# Designing a minibinder against NIF3

A lone tyrosine, set in a loop between a proline and two glutamates, stands out at an alanine-rich site on NGG1p interacting factor 3 (NIF3) from Actinomycetes.

Target sequence: MTSARPDAPGSEGSRPLAPDASPPGRPTRSSGPLDVLVFYSPVEATETVLAAVFAAGAGAIGDYTECAWLVEGSGRFRPGSGARPAIGQVGELEELPEHRVEVVLPRHRRREVVAALRAAHPYEEPAFHVLETADIDPA

Starting 75-residue binder: GDEERRRRIERFYRLIRRMARRIGKSEEMLLDFVELQLRASGYTLDDVFDDEELLEELEEMLEEEARLREKYRGR

The two are predicted to dock like this:
Amino acid sequence: MTSARPDAPGSEGSRPLAPDASPPGRPTRSSGPLDVLVFYSPVEATETVLAAVFAAGAGAIGDYTECAWLVEGSGRFRPGSGARPAIGQVGELEELPEHRVEVVLPRHRRREVVAALRAAHPYEEPAFHVLETADIDPA
Amino acid sequence: GDEERRRRIERFYRLIRRMARRIGKSEEMLLDFVELQLRASGYTLDDVFDDEELLEELEEMLEEEARLREKYRGR
């Protein structure tokens, strides 16, 4: 059973800036250390993979959700003798359009986010890695 | 009713077994994928079991996912 539980970036008092009585902004400290997931997907699969990792808790920066950075490039691979490729041939270099995608995630959700990536990614062996970010906030 | 819901549940789990075999993934992994996609759209499995049109949309999504994974098999 999943409940909507307020996390650390709940509502804080806004800093008075002007007599504007309804500033919606609230700087929200992250609810713990962040990691960055970097993954590579064929361009046609990126939205499906993003939806999965967002549902697992990735992509929140303050009050913004579904945050990601992506760029299109070329993915390359050579299927080995144990592969049964649907496109190309064993031993031949293949290239196809792919996105390189970056998504922040709370470190404590790393396991769930990686599992979501593996579940949604169309490749048998998706290329990805997780980077830990340094803690730069004051104690 | 209850009988229609039960038939949709049976239909769904048969689809999961068939698709998992087709794409070479465990049923558990495919179920996780389905639940994540539903959550991204604001639904649960119970919503799908109660709504024939949602189940049909889910079936279409899974067919497309299987085609995509077959296209990239060996990667």
């Amino acid at each position: 059973m999943t409940s909507a539980r307020p996390d650390a970036p709940g509502s804080e008092g806004s800093r008075p800036l002007a007599p504007d009585a309804s500033p919606p902004g609230r700087p929200t400290r992250s609810s713990g250390p962040l990691d960055v997931l970097v993954f590579y997907s064929p361009v046609e699969a990126t939205e499906t993979v993003l939806a999965a990792v967002f549902a697992a808790g990735a992509g929140a920066i303050g009050d913004y959700t579904e945050c990601a950075w992506l760029v299109e490039g070329s993915g390359r691979f050579r299927p080995g003798s144990g592969a049964r490729p649907a496109i190309g041939q064993v031993g031949e270099l293949e290239e196809l359009p792919e996105h390189r995608v970056e998504v922040v995630l709370p470190r404590h959700r790393r396991r769930e986010v990686v599992a979501a990536l593996r579940a949604a990614h169309p490749y048998e062996e998706p290329a990805f890695h997780v980077l830990e970010t340094a803690d730069i906030d004051p104690a | 009713g209850d009988e229609e819901r039960r038939r949709r549940i049976e239909r769904f789990y048969r689809l999961i077994r068939r698709m998992a075999r087709r794409i070479g993934k465990s049923e558990e992994m495919l179920l996780d994928f389905v639940e994540l996609q539903l959550r991204a759209s604001g639904y649960t499995l119970d919503d799908v079991f109660d709504d024939e049109e949602l189940l049909e949309e889910l079936e279409e999504m899974l067919e497309e996912e299987a085609r995509l994974r077959e296209k990239y098999r060996g990667r």

The binder lays helix 2 across the target's alanines, while helix 4 and the tail meet the region around target Tyr123. All structures and outcomes here come from computation, not experiment. Each mutant is built on the current lead, initially the starting design, and compared with it.

## L36F, L68I and Y72K

What follows from these changes in helices 2 and 4?

Prediction: Binding is greatly reduced, and no reliable pose emerges. Leu36 originally covers four target alanines and Leu68 meets target Pro122. Tyr72 packs among target Pro42, Ile87 and Tyr123 and hydrogen-bonds to Glu44. Any of these fits may be spoiled.

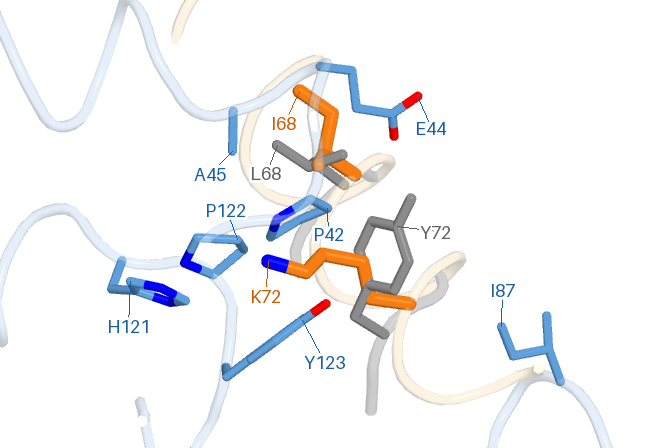
Y72K and L68I overlaid on the earlier pose near target Pro42, Glu44 and Pro122, with old side chains gray, new ones orange and target residues blue. These views use one predicted model apiece and draw its polar contacts as dashes; some don't hold up in repeat predictions, and the text doesn't count them.

## R75L

How does leucine fare at the tail's end?

Prediction: The change improves binding and becomes the current lead. Like arginine, leucine packs against target Phe77 and Tyr123, but a hydrogen bond to Tyr123 gives way to a backbone-to-backbone bond with Glu125. An uncharged side chain plausibly suits these aromatic neighbours.

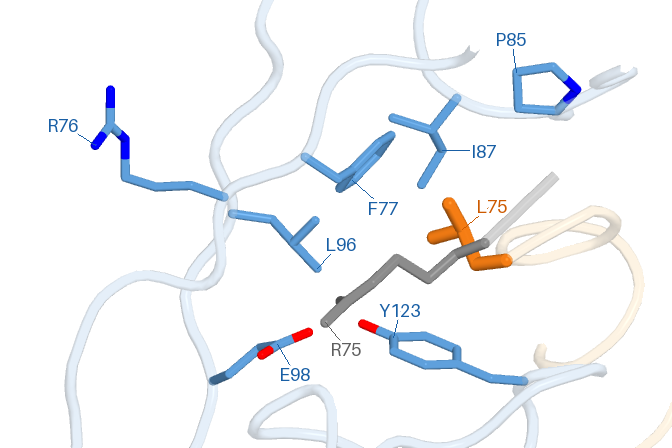
R75L beside target Phe77 and Tyr123.

## R69F

What does phenylalanine do here in helix 4?

Prediction: It is harmless, but is not kept. The ring retains contact with target Pro122 and trades a hydrogen bond to the Ala119 backbone for packing on Ala120. The pose shifts, with gains and losses elsewhere that may cancel.

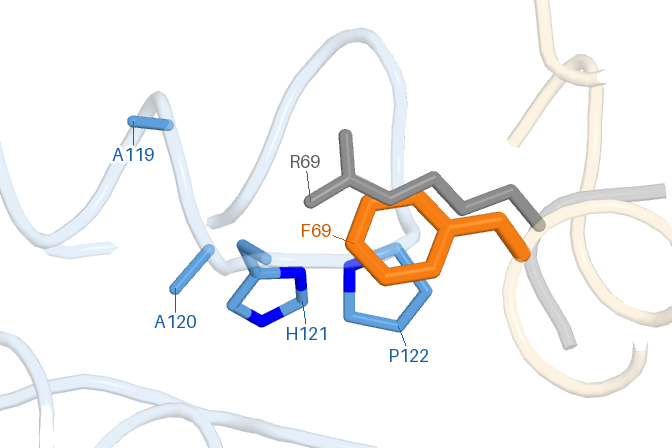
R69F near target Ala119, Ala120 and Pro122.

## R67A

Does shortening this helix 4 arginine matter?

Prediction: Binding is unchanged, and the current lead stays. The pose moves, but neither side chain touches the target consistently, which probably explains the tolerance.

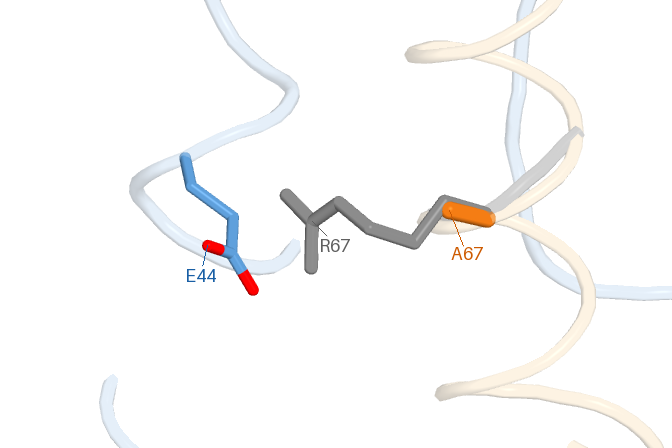
R67A with target Glu44.

## E70Y, Y72D and R73Q

How do these changes fare where helix 4 meets the tail?

Prediction: Together they severely impair binding, leaving the pose uncertain. Glu70 only grazes target Ala86, and Arg73 bonds to it through the backbone. Y72D is the likeliest culprit, since it would put a negative charge beside target Glu44 and hydrophobic residues.

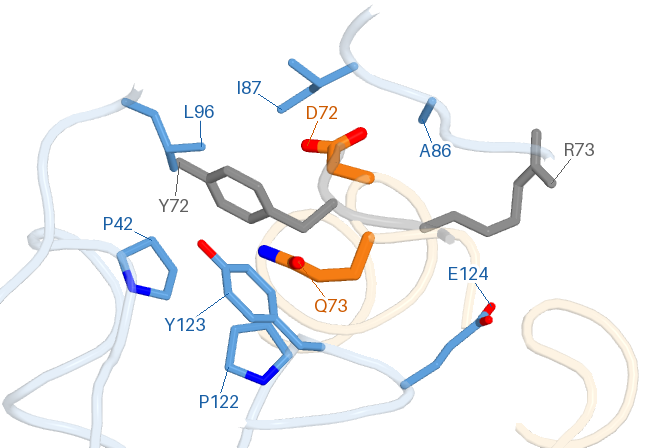
Y72D and R73Q overlaid on the earlier pose near target Ala86, Ile87 and Tyr123.

## G74M

What happens when the tail's glycine gains a side chain?

Prediction: The change is very harmful. Methionine packs on target Ala86, but glycine's backbone bond to target Glu124 disappears, as do those of binder Arg73 and Leu75. Glycine probably permits the shape that aligns all three.

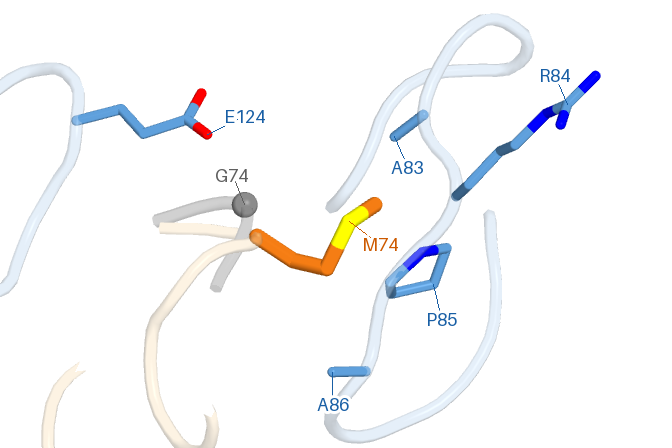
G74M near target Ala86 and Glu124.

## M29Y

What is tyrosine's effect here in helix 2?

Prediction: Binding stays about the same, so methionine remains. Tyrosine preserves packing on target Ala119 and adds hydrogen bonds to the Arg118 and Ala119 backbone. Binder Phe33 loses contact with Ala119, perhaps offsetting the gain.

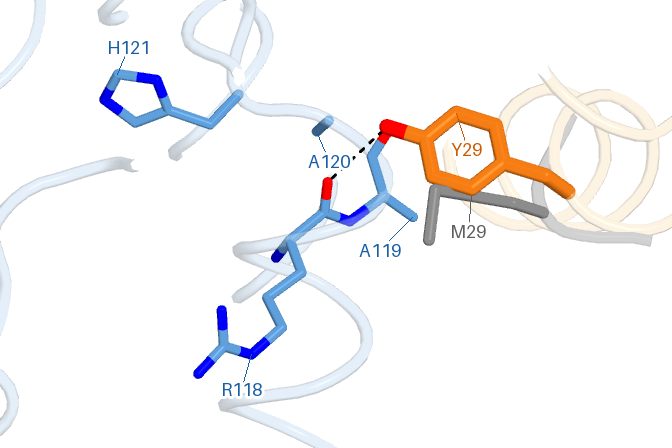
M29Y beside target Arg118 and Ala119.

## Q37E, L68W and K71Y

How do an acid in helix 2 and two aromatics in helix 4 fare?

Prediction: Binding drops sharply, with no dependable pose. The changes replace Gln37's hydrogen-bond donor to the target Thr48 backbone and the Lys71 charge that pairs with target Glu44. Tryptophan may also crowd target Pro122, but these effects cannot be separated.

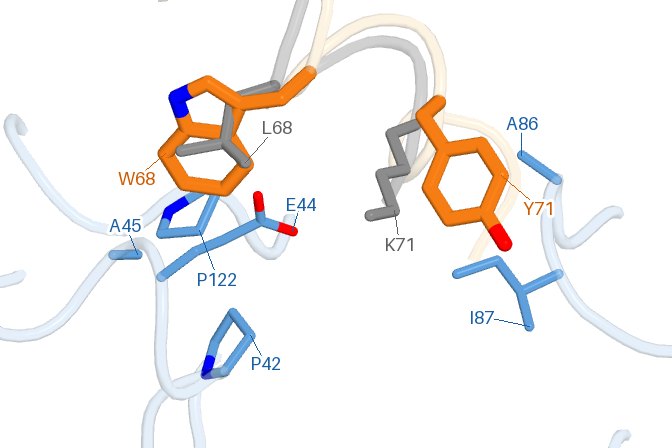
L68W and K71Y overlaid on the earlier pose near target Glu44, Ala45 and Pro122.

## M29Q, R39M and Y72M

What comes of these changes in helices 2 and 4?

Prediction: They are highly harmful, and the binder cannot be placed reliably. Glutamine brings polarity to the contact with target Ala119, while the methionines cannot reproduce Arg39's hydrogen bond to target Ala55 or Tyr72's to target Glu44. Each could contribute.

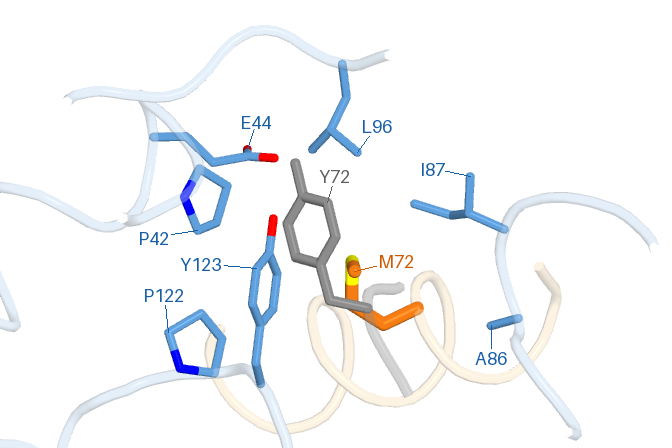
Y72M overlaid on the earlier pose near target Pro42, Glu44 and Tyr123.

## R5I, K25V and E70D

What about changes in helix 1, a loop and helix 4?

Prediction: Binding is greatly reduced, and the pose is unresolved. Binder Arg5 has no stable contact, while Lys25 and Glu70 only brush target Glu124 and Ala86, respectively. Such sparse contacts do not explain the result.

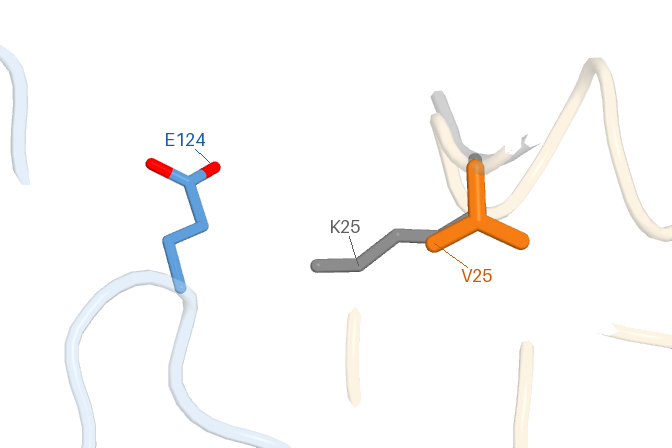
K25V overlaid on the earlier pose near target Glu124.

## Q37I, D46E and L75R

What if the tail's arginine returns alongside changes in helices 2 and 3?

Prediction: The mutant strongly impairs binding. Ile37 trades the hydrogen bond to target Thr48 for packing on Ala52, and position 46 stays off the interface. Arg75 keeps leucine's contacts, while binder Met29 leaves target Ala119. Undoing R75L probably contributes, though the contacts hardly explain so large a loss.

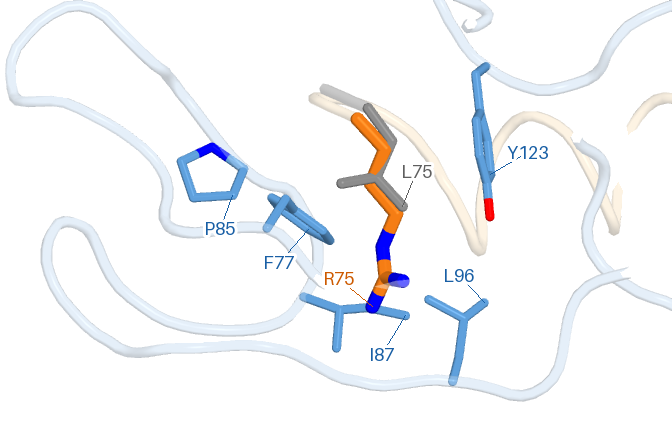
L75R beside target Phe77 and Tyr123.

## F33Y

What does adding a hydroxyl in helix 2 do?

Prediction: It is harmful. The ring still meets target Ala119 and Ala120 but leaves Thr48, and binder Arg39 and Ala40 lose packing, despite new polar contacts from helix 4. The hydroxyl may fit poorly on this largely nonpolar surface.

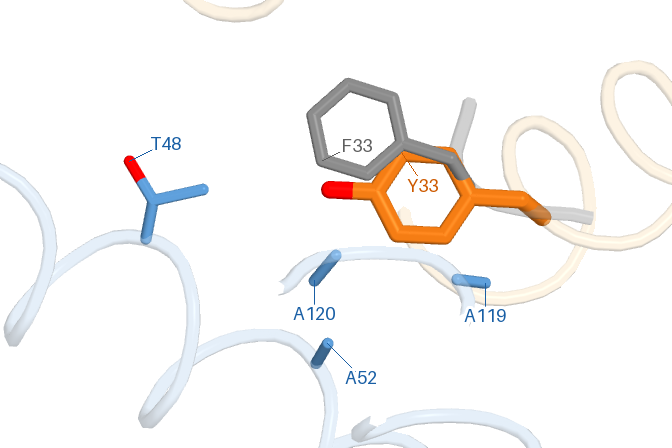
F33Y among target Thr48, Ala119 and Ala120.

## D32L

How does leucine compare with aspartate in helix 2?

Prediction: Binding is greatly improved, making this the current lead. Aspartate has no lasting contact, whereas leucine packs on target Ala115 and Ala119. Covering their methyl groups probably extends the hydrophobic interface while removing a charge from its edge.

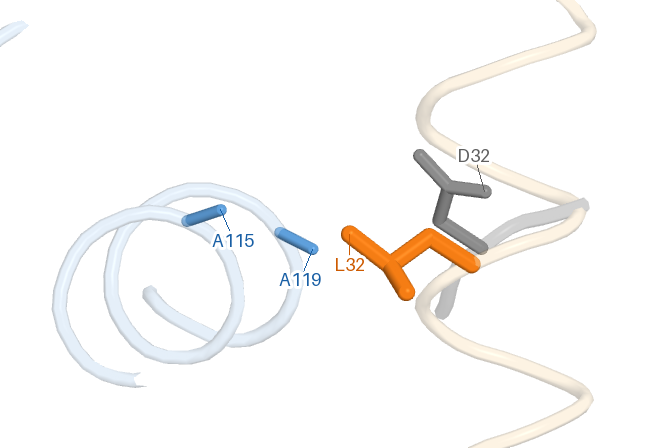
D32L against target Ala115 and Ala119.

## K25R, Q37I and R39K

What results from these changes in helix 2 and the preceding loop?

Prediction: They are helpful, and all three enter the current lead. Where Lys25 makes only glancing contact, arginine hydrogen-bonds to the backbone of target Arg118, His121 and Tyr123. Ile37 gives up the bond to target Thr48, and Lys39 preserves the Ala55 contacts. Arginine's several donors could explain the gain, but K25R is not tested alone.

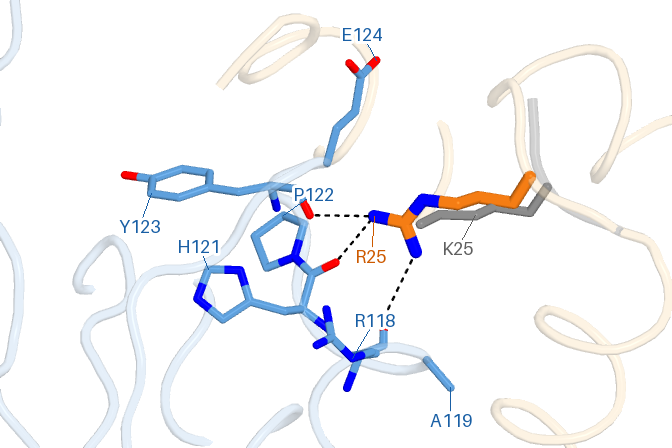
K25R near target Arg118, His121 and Tyr123.

## F33I

What happens with isoleucine in place of this helix 2 ring?

Prediction: Binding falls steeply. Isoleucine reaches target Ala119 but not Thr48 or Ala120, and binder Arg25, Leu32 and Leu36 each lose a contact. Together with F33Y, this suggests a need for a broad, wholly nonpolar ring.

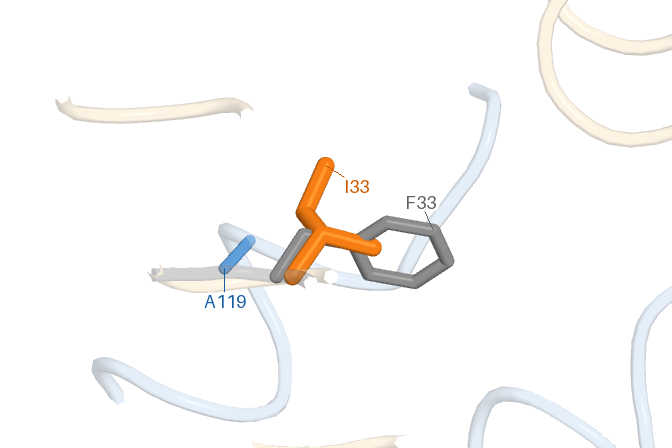
F33I near target Ala119, with the old binder overlaid on the new pose.

## L36Y, Y72V and L75M

How do these changes in helix 2, helix 4 and the tail combine?

Prediction: They impair binding considerably. Tyr36 keeps leucine's alanine contacts and adds a hydrogen bond to the target Glu112 backbone. Val72, however, retains only target Pro42 and Pro122, Met75 disengages, and binder Arg73 loses its backbone bond. Losing this end of the interface probably outweighs the addition.

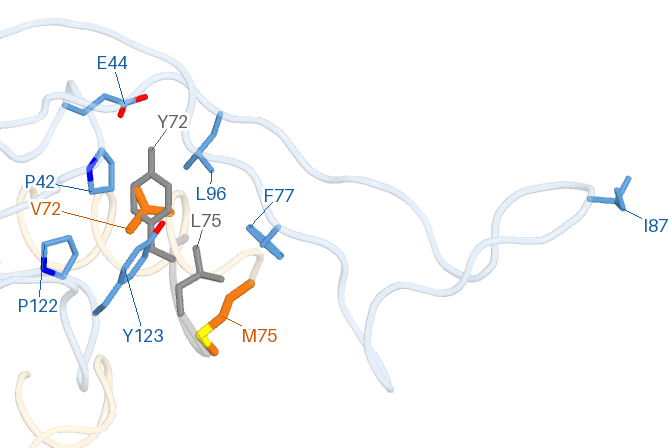
Y72V and L75M near target Pro42, Phe77, Pro122 and Tyr123.

## K39V

What does valine do here in helix 2?

Prediction: It is very harmful. Both lysine's packing and its hydrogen bond to target Ala55 vanish, and the pose shifts, taking binder Leu36 off target Ala55 and Ala56. Lysine and arginine seem to supply reach and a donor that valine lacks.

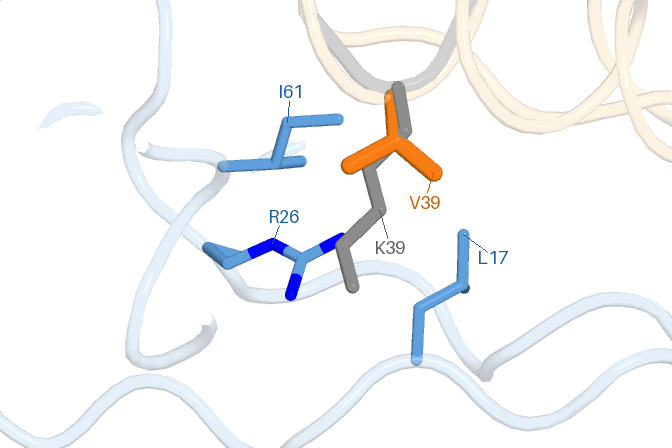
K39V with target Leu17, Arg26 and Ile61, the old binder overlaid on the new pose.

## R25K, L36W and L75V

What follows from changing the loop, helix 2 and the tail together?

Prediction: Binding is much reduced, without a trustworthy pose. Lysine offers the target backbone fewer donors than Arg25, tryptophan may be too bulky for Leu36's alanine patch, and valine may fall short of target Phe77. Their individual shares are unknown.

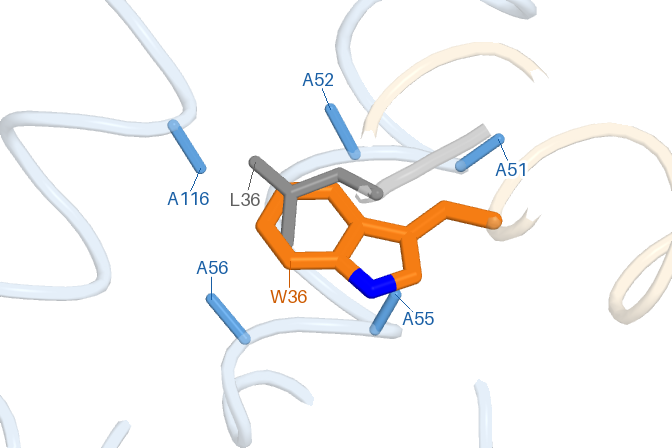
L36W among target Ala52, Ala55, Ala56 and Ala116.

## M29L, L68F and Y72W

How do leucine in helix 2 and larger residues in helix 4 fare?

Prediction: The mutant is harmless but is not adopted. Leu29 adds packing on target Arg118, and Phe68 keeps leucine's partners. Trp72 preserves most of tyrosine's packing, although it and binder Lys71 lose their contacts with target Glu44. A large ring at 72 may therefore matter more than the hydroxyl.

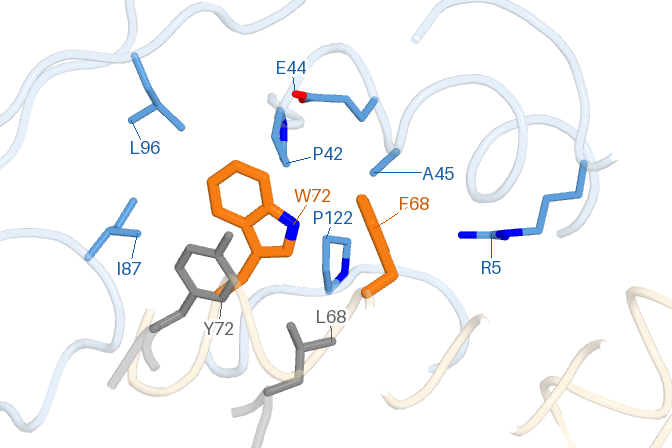
Y72W and L68F near target Pro42, Glu44, Ile87 and Pro122.

## What this target wants

The best design carries K25R, D32L, Q37I, R39K and R75L, and its predicted binding is greatly improved over the start.

Final sequence: GDEERRRRIERFYRLIRRMARRIGRSEEMLLLFVELILKASGYTLDDVFDDEELLEELEEMLEEEARLREKYRGL

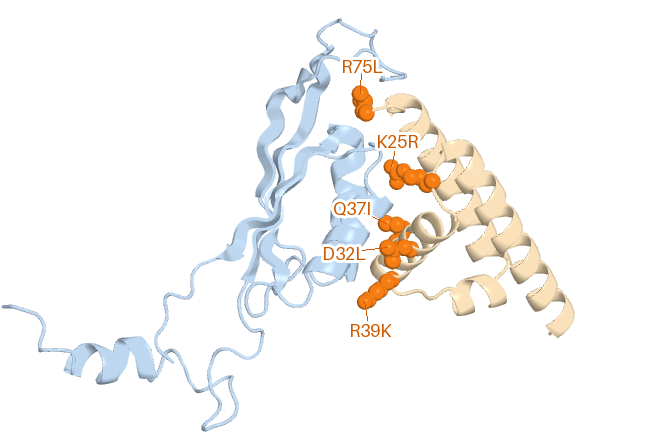
The final complex, with the target pale blue, the binder pale orange and side chains that differ from the start as orange spheres.

The predictions favor a hydrophobic helix 2 face over the target's alanines, built from Leu32, Phe33 and Leu36. Beside it, they favor long hydrogen-bond donors that reach the target backbone: lysine or arginine at 39, and probably arginine at 25.

In helix 4, they favor a large aromatic at 72, beside target Pro122 and Tyr123, though that evidence comes only from combined changes. The tail does best with Gly74 preserving its backbone bonds and Leu75 against target Phe77 and Tyr123. Binder positions 29, 67 and 69 tolerate some variation.

The predictions argue against aspartate at 32, tyrosine or isoleucine at 33, a short side chain at 39 and bulk at 74, and probably against losing the ring at 72.